Side-chain swaps in an antibody against bacterial ferritin

A phenylalanine on one helix of ferritin, flanked by an aspartate and an arginine, gave our site its character: a greasy ring between opposite charges. The target was this iron-storage protein from Gammaproteobacteria, and the binder was an antibody Fv.

The target sequence: MLKTDMIDKLNEQMNLELYSSLLYQQMSAWCSYHSFEGAAAFLRRHAQEEMTHMQRLFDYLTDTGSLPRINAIASPFAEYASLDELFRQTYEHEQLINAKK

The starting design: VH: DVQLQESGPSLVKPSQTLSLTCSVTGDSIEKGIWSWIRKFPGNRLEYMGYVYSDDFAFYNPSLKSRISITRDTSKNQYYLDLNSVTTEDTATYYCANLYRDYWGQGTLVTVSA VL: DIVLTQSPATLSVTPGNSVSLSCRASQSVSNYLHWYQQKSHESPRLLIKYATELLSGIPSRFSGSGSGTDFTLSINSVETEDFGMYFCQQSRNEPFTFGGGTKLEIK

Every structure here was predicted, and every verdict on binding was computed from those structures rather than measured. Numbering ran sequentially along each chain, without an antibody scheme.

That phenylalanine was target F87, between D84 and R88. The heavy chain covered this helix from L83 to Y91, along with target G38, A39 and F42 on another helix. The light chain lay mainly against target H34, S35 and F36.

The first mutant carried heavy-chain S53->N + D55->E + F56->Y, and the computed verdict was stabilizing for binding relative to the start. Y56 kept the old ring's packing against target G38, A39, F42 and F87, and added a hydrogen bond to the A39 backbone. The longer E55 settled against target F42, which D55 had only grazed, while position 53 still just brushed it. Either gain could have helped, and all three swaps were carried forward.

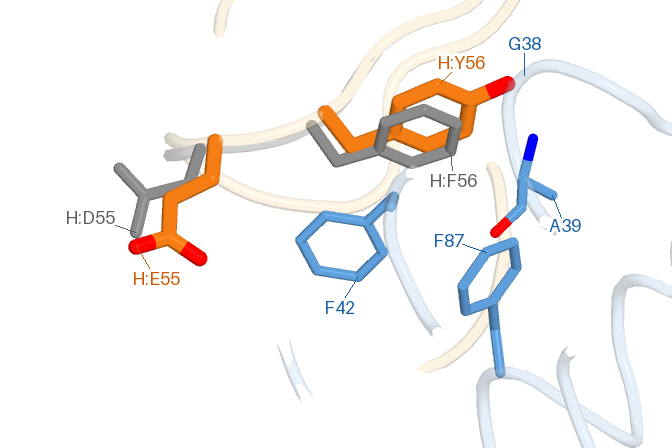
Heavy-chain F56->Y + D55->E beside target G38, A39, F42 and F87, with old side chains gray, new ones orange and target residues blue. Throughout, dashed lines are the polar contacts of just the one model drawn; the discussion ignores those that don't recur across predictions.

For heavy-chain Y52->D, predicted binding strength shrank sharply against the best design so far. The tyrosine had rested on target F42, F87 and T90, whereas the mutant could not be placed reliably. A short, charged side chain probably made a poor substitute on this largely nonpolar patch, and it was dropped.

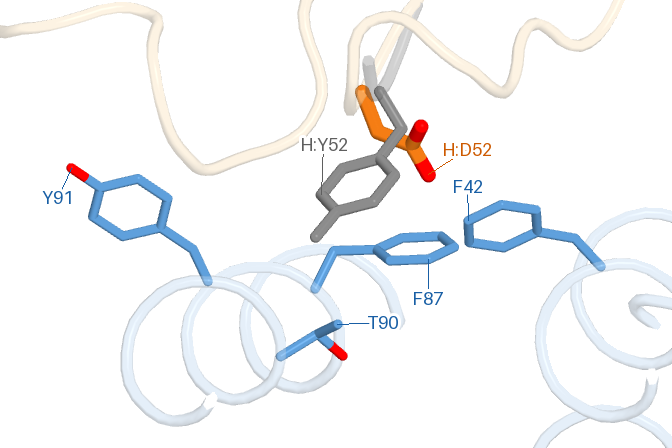
Heavy-chain Y52->D, laid onto the earlier design's pose, with target F42, F87, T90 and Y91.

The heavy-chain Y52->E + N53->R + Y56->F mutant, set against the best design so far, was predicted to be a far weaker binder. It gave no trustworthy pose. Again an acid replaced the ring facing target F42 and F87, but position 56 also lost its hydroxyl and 53 gained a charge, so the blame could not be divided.

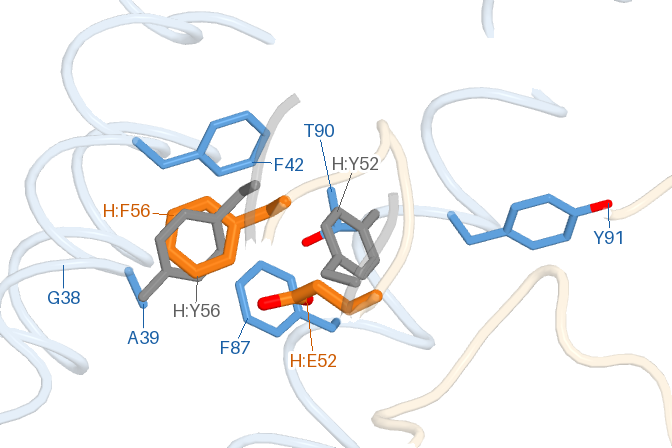
Heavy-chain Y56->F + Y52->E, overlaid on the earlier design's pose, near target A39, F42, F87 and T90.

With heavy-chain G32->T + R100->P included, the binder was expected to track the best design so far closely. Where glycine had hardly made contact, T32 hydrogen-bonded to target D84 and packed against D84 and R88. Proline, however, gave up R100's salt bridge to target D84, along with its uneasy proximity to R88, and heavy-chain I33 and N97 lost their hydrogen bonds to D84. Gains and losses seemingly cancelled, and neither swap was kept.

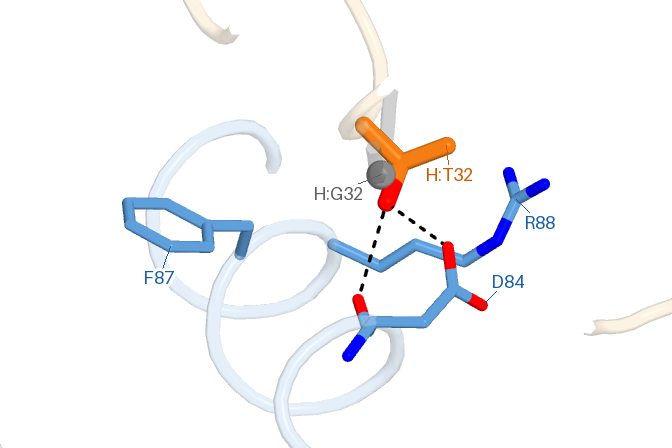
Heavy-chain G32->T with target D84, F87 and R88.

Next came heavy-chain K31->I + Y50->S, which was computed to stabilize binding. I31 lay against target R88 and Y91 as the lysine had, but brought no positive charge toward the arginine, a plausible advantage. Serine gave up Y50's contact with target L83, which heavy-chain Y52 picked up. Although heavy-chain D27 lost its salt bridge to target R88 and heavy-chain I33 lost some of its hold, the pair joined the best design so far.

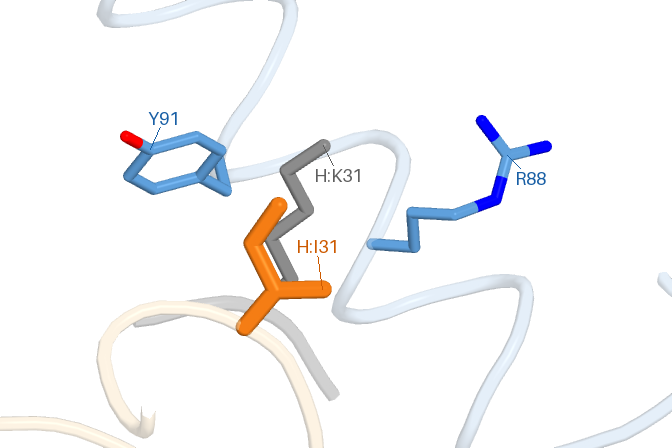
Heavy-chain K31->I beside target R88 and Y91.

For heavy-chain I31->R + G32->P + E55->D, modelled binding fell steeply from that new level. R31 lost the isoleucine's packing and set a positive charge near target R88. P32 packed against target F87 and R88, and D55 still reached F42. Repulsion was a likely contributor, though proline might also have strained the loop.

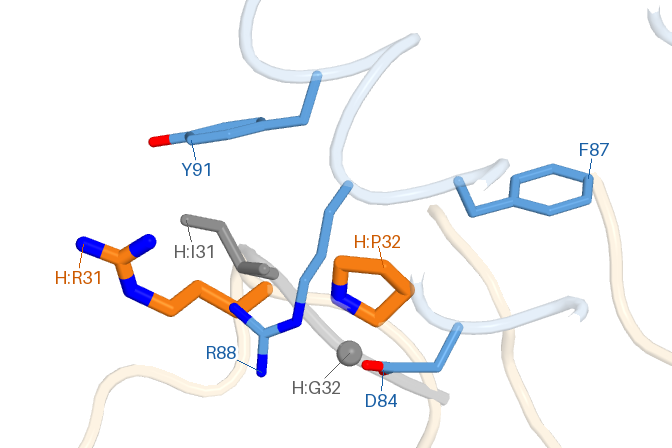
Heavy-chain I31->R + G32->P with target D84, F87, R88 and Y91.

Heavy-chain E55->L + Y56->L + light-chain R92->W made a much weaker predicted binder than the best design so far. Both leucines touched target F42, and the tryptophan still lay on target H34. Gone, though, were the hydrogen bonds from Y56 and R92 to the target backbone at A39 and H34. Greasy contact apparently could not replace them.

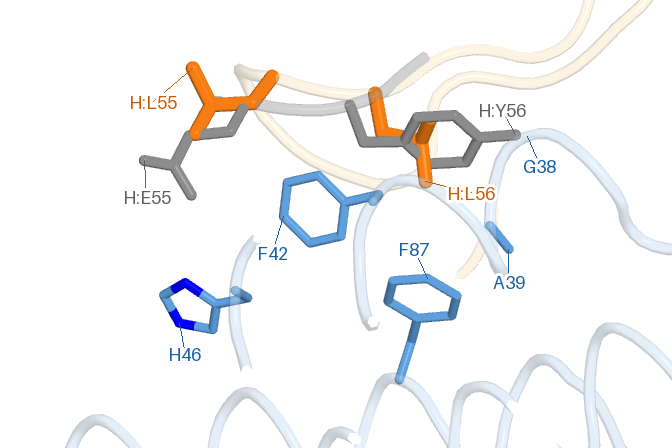
Heavy-chain Y56->L + E55->L near target G38, A39, F42, H46 and F87.

With light-chain F96->Y in place, the binder was predicted to stay level with the best design so far. The phenylalanine had only skimmed target F36, and the tyrosine skimmed F36 and L83. The added hydroxyl found no hydrogen-bond partner on the target, and the swap was left behind.

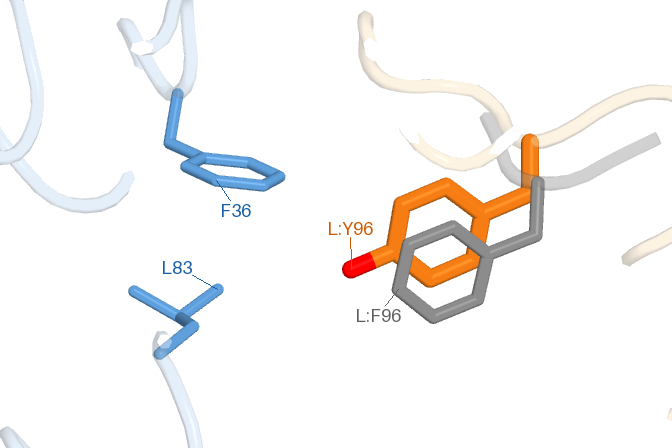
Light-chain F96->Y with target F36 and L83.

The next swap was light-chain P95->L, and the prediction was firmer binding. Neither residue made lasting contact with the target, so the effect was presumably indirect, perhaps through a loop freed from proline's constraint. Light-chain E94 and heavy-chain Y56 gained hydrogen bonds to the target G38 backbone, and light-chain N93 settled onto target S35, while light-chain R92 lost its packing against H34. L95 became part of the best design so far.

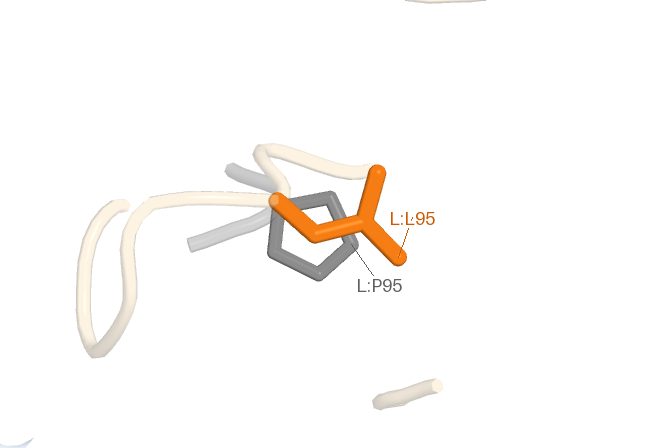
Light-chain P95->L, with no target residue close enough to be drawn.

For heavy-chain N53->L + light-chain E94->Y, computed binding strength dropped a long way. N53 had been marginal, but E94 had nestled against target F36, G38, A39 and L83, hydrogen-bonding to the G38 and A39 backbone. Backbone amides near the start of a helix suit a carboxylate, which tyrosine lacks. With no dependable pose for the mutant, that explanation remained tentative.

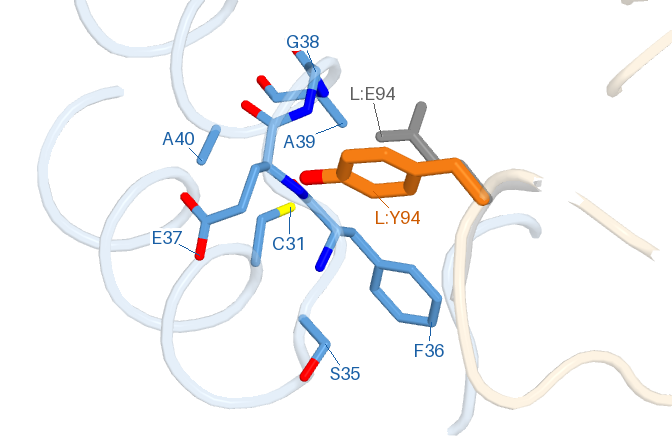
Light-chain E94->Y, laid onto the earlier design's pose, near target F36, E37, G38 and A39.

Compared with the best design so far, heavy-chain N53->L + Y56->F + R100->K was a far weaker binder in the prediction. L53 packed more fully against target F42 and F87 than asparagine had. But F56, while keeping the ring contacts, lost the hydrogen bonds to target G38 and A39, and K100 lost the salt bridge to target D84 while staying near R88. The polar losses probably outweighed the extra packing.

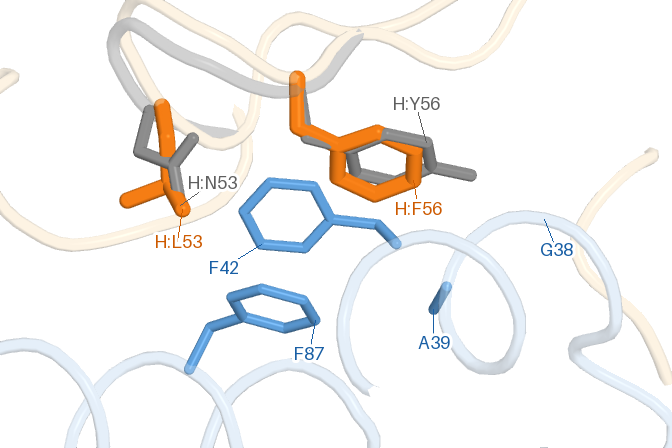
Heavy-chain Y56->F + N53->L with target G38, A39, F42 and F87.

With heavy-chain N53->I + Y56->I, the binder was expected to fall far short of the best design so far. No reliable pose emerged, so the new contacts were unknown. Isoleucine offered neither the flat ring nor the hydroxyl that Y56 had presented to target G38 and A39, although the swap at 53 may also have mattered.

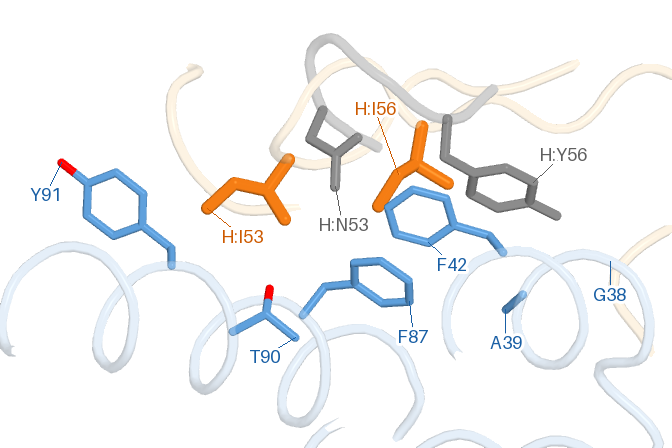
Heavy-chain Y56->I + N53->I, overlaid on the earlier design's pose, near target G38, A39, F42 and F87.

Then came heavy-chain Y52->W + E55->Y, computed to be strongly destabilizing for binding. W52 kept the contacts with target L83 and F87 and added A39, while Y55 only grazed target F42, where glutamate had packed. Light-chain E94 lost its packing against target A39 and L83, and heavy-chain I33 against D84. The larger rings may have displaced their neighbours.

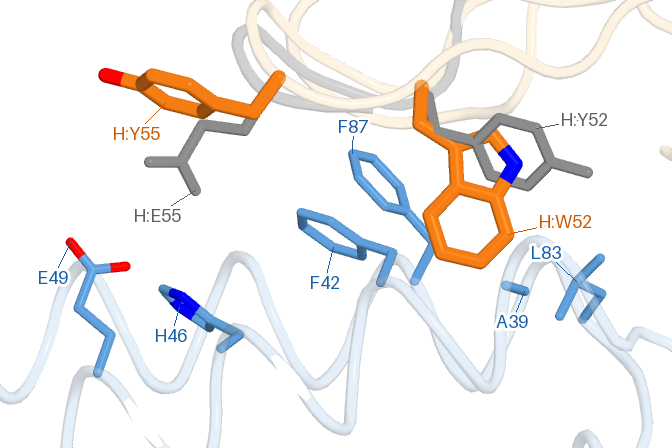
Heavy-chain Y52->W + E55->Y near target A39, F42, E49, L83 and F87.

For heavy-chain I33->Y alone, predicted affinity shrank greatly. Isoleucine had fitted against target L83 and D84. Tyrosine lost that packing, making just a hydrogen bond from its backbone to D84, and light-chain E94 also came off L83. This spot seemed to need a compact side chain.

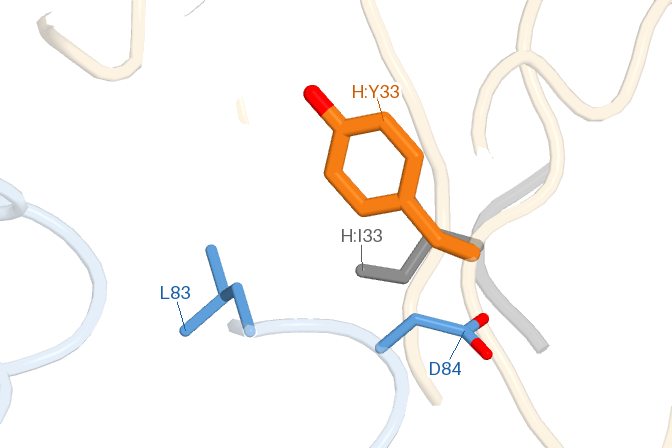
Heavy-chain I33->Y with target L83 and D84.

Heavy-chain E55->D + Y56->F + light-chain E94->D was modelled as a much weaker binder than the best design so far. Each swap trimmed a side chain only a little. Yet D55 no longer reached target F42, F56 lost the hydrogen bonds to target G38 and A39, and D94, though bonded to the target backbone from E37 to A39, kept its packing only against F36. Reach appeared to matter even with charge conserved.

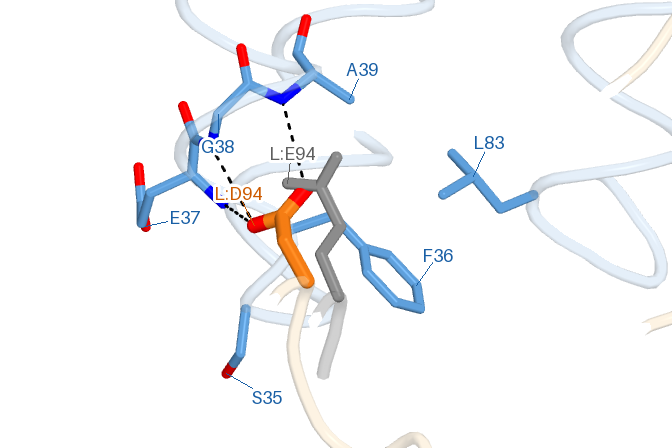
Light-chain E94->D near target F36, E37, G38, A39 and L83.

With heavy-chain I31->Q + Y52->I included, the binder was predicted to underperform the best design so far. Q31 held on to target Y91 but lost R88, and I52 held target F87 but lost L83. Heavy-chain Y56 also lost its bond to target G38. Thinner packing plausibly explained the decline, which was milder than the earlier setbacks.

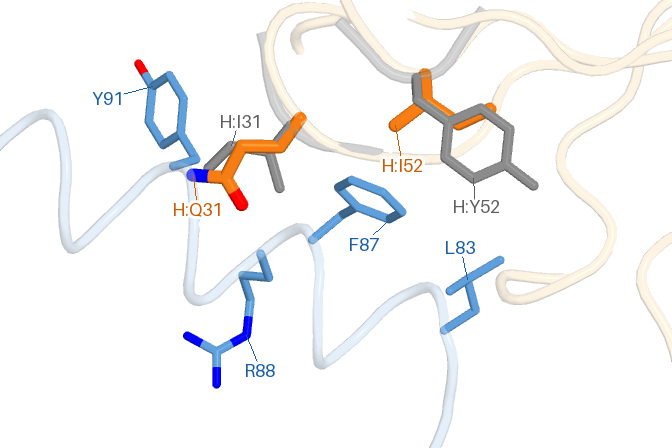
Heavy-chain I31->Q + Y52->I with target L83, F87, R88 and Y91.

Another mutant combined heavy-chain E55->Q + Y56->I + light-chain R92->F, and the computed verdict was heavily destabilizing. Q55 stayed on target F42 and removed a negative charge near target E49. But I56 lost tyrosine's hold on target G38 and A39, and F92 merely brushed the target loop where arginine had bonded to the H34 backbone. Any relief from repulsion was apparently too small to compensate.

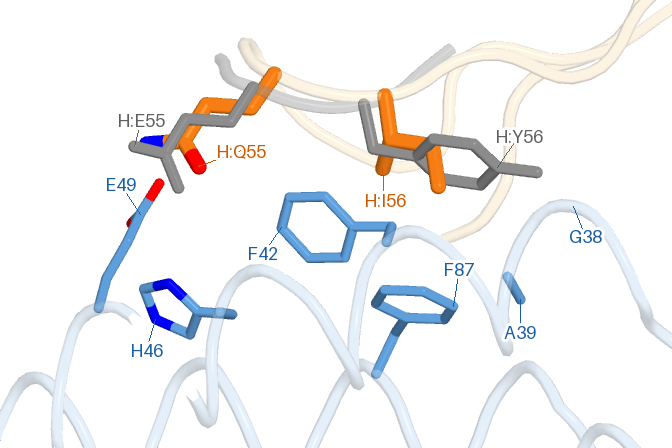
Heavy-chain Y56->I + E55->Q near target G38, A39, F42, E49 and F87.

For heavy-chain E30->I + Y52->M + E55->W, expected binding strength fell sharply. Position 30 still lay on target Y91, and W55 spread beyond target F42 to L43, F87 and T90. Meanwhile M52 kept target F87 but lost L83, and heavy-chain Y56 lost its bond to G38. Those losses may have contributed, but the contacts did not fully explain so large a drop.

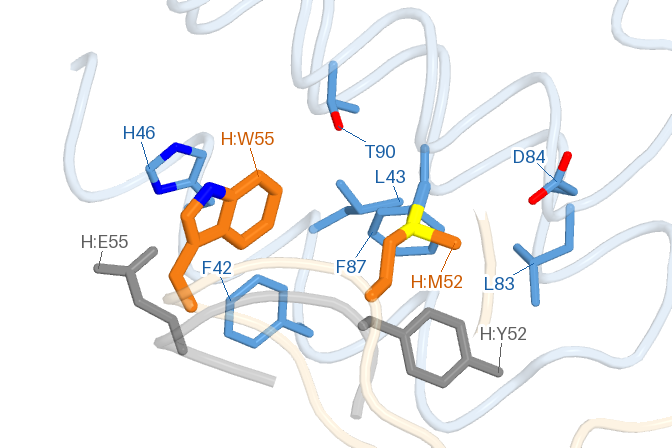
Heavy-chain E55->W + Y52->M near target F42, L43, L83, F87 and T90.

The best design overall therefore carried heavy-chain K31->I + Y50->S + S53->N + D55->E + F56->Y + light-chain P95->L. It was predicted to bind far better than the start, with a confidently modelled interface.

Its sequence: VH: DVQLQESGPSLVKPSQTLSLTCSVTGDSIEIGIWSWIRKFPGNRLEYMGSVYNDEYAFYNPSLKSRISITRDTSKNQYYLDLNSVTTEDTATYYCANLYRDYWGQGTLVTVSA VL: DIVLTQSPATLSVTPGNSVSLSCRASQSVSNYLHWYQQKSHESPRLLIKYATELLSGIPSRFSGSGSGTDFTLSINSVETEDFGMYFCQQSRNELFTFGGGTKLEIK

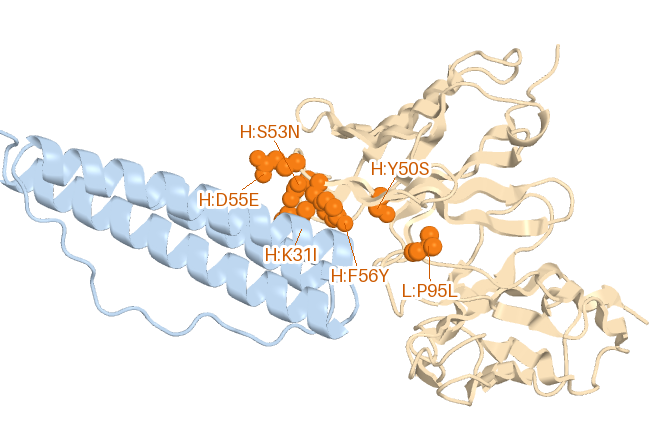
The whole final complex, with the target pale blue, the binder pale orange and side chains that differ from the start as orange spheres.

So what did this target want? Along its helix from L83 to Y91, the predictions favored compact, nonpolar isoleucines at heavy-chain 31 and 33, a tyrosine at heavy-chain 52 over target L83 and F87, and a polar partner for target D84, here heavy-chain R100. At the target's G38 and A39 backbone, they favored hydrogen bonds from heavy-chain Y56 and light-chain E94, with leucine preferred to proline at light-chain 95. Heavy-chain E55 supplied the reach to target F42, and light-chain R92 a bond to the H34 backbone.

The predictions argued against an acid at heavy-chain 52 or a bulky ring at heavy-chain 33. Less certainly, since those swaps came in groups, they disfavored a positive charge at heavy-chain 31 beside target R88, and any trade of the hydrogen bonds at target G38 and A39 for grease alone.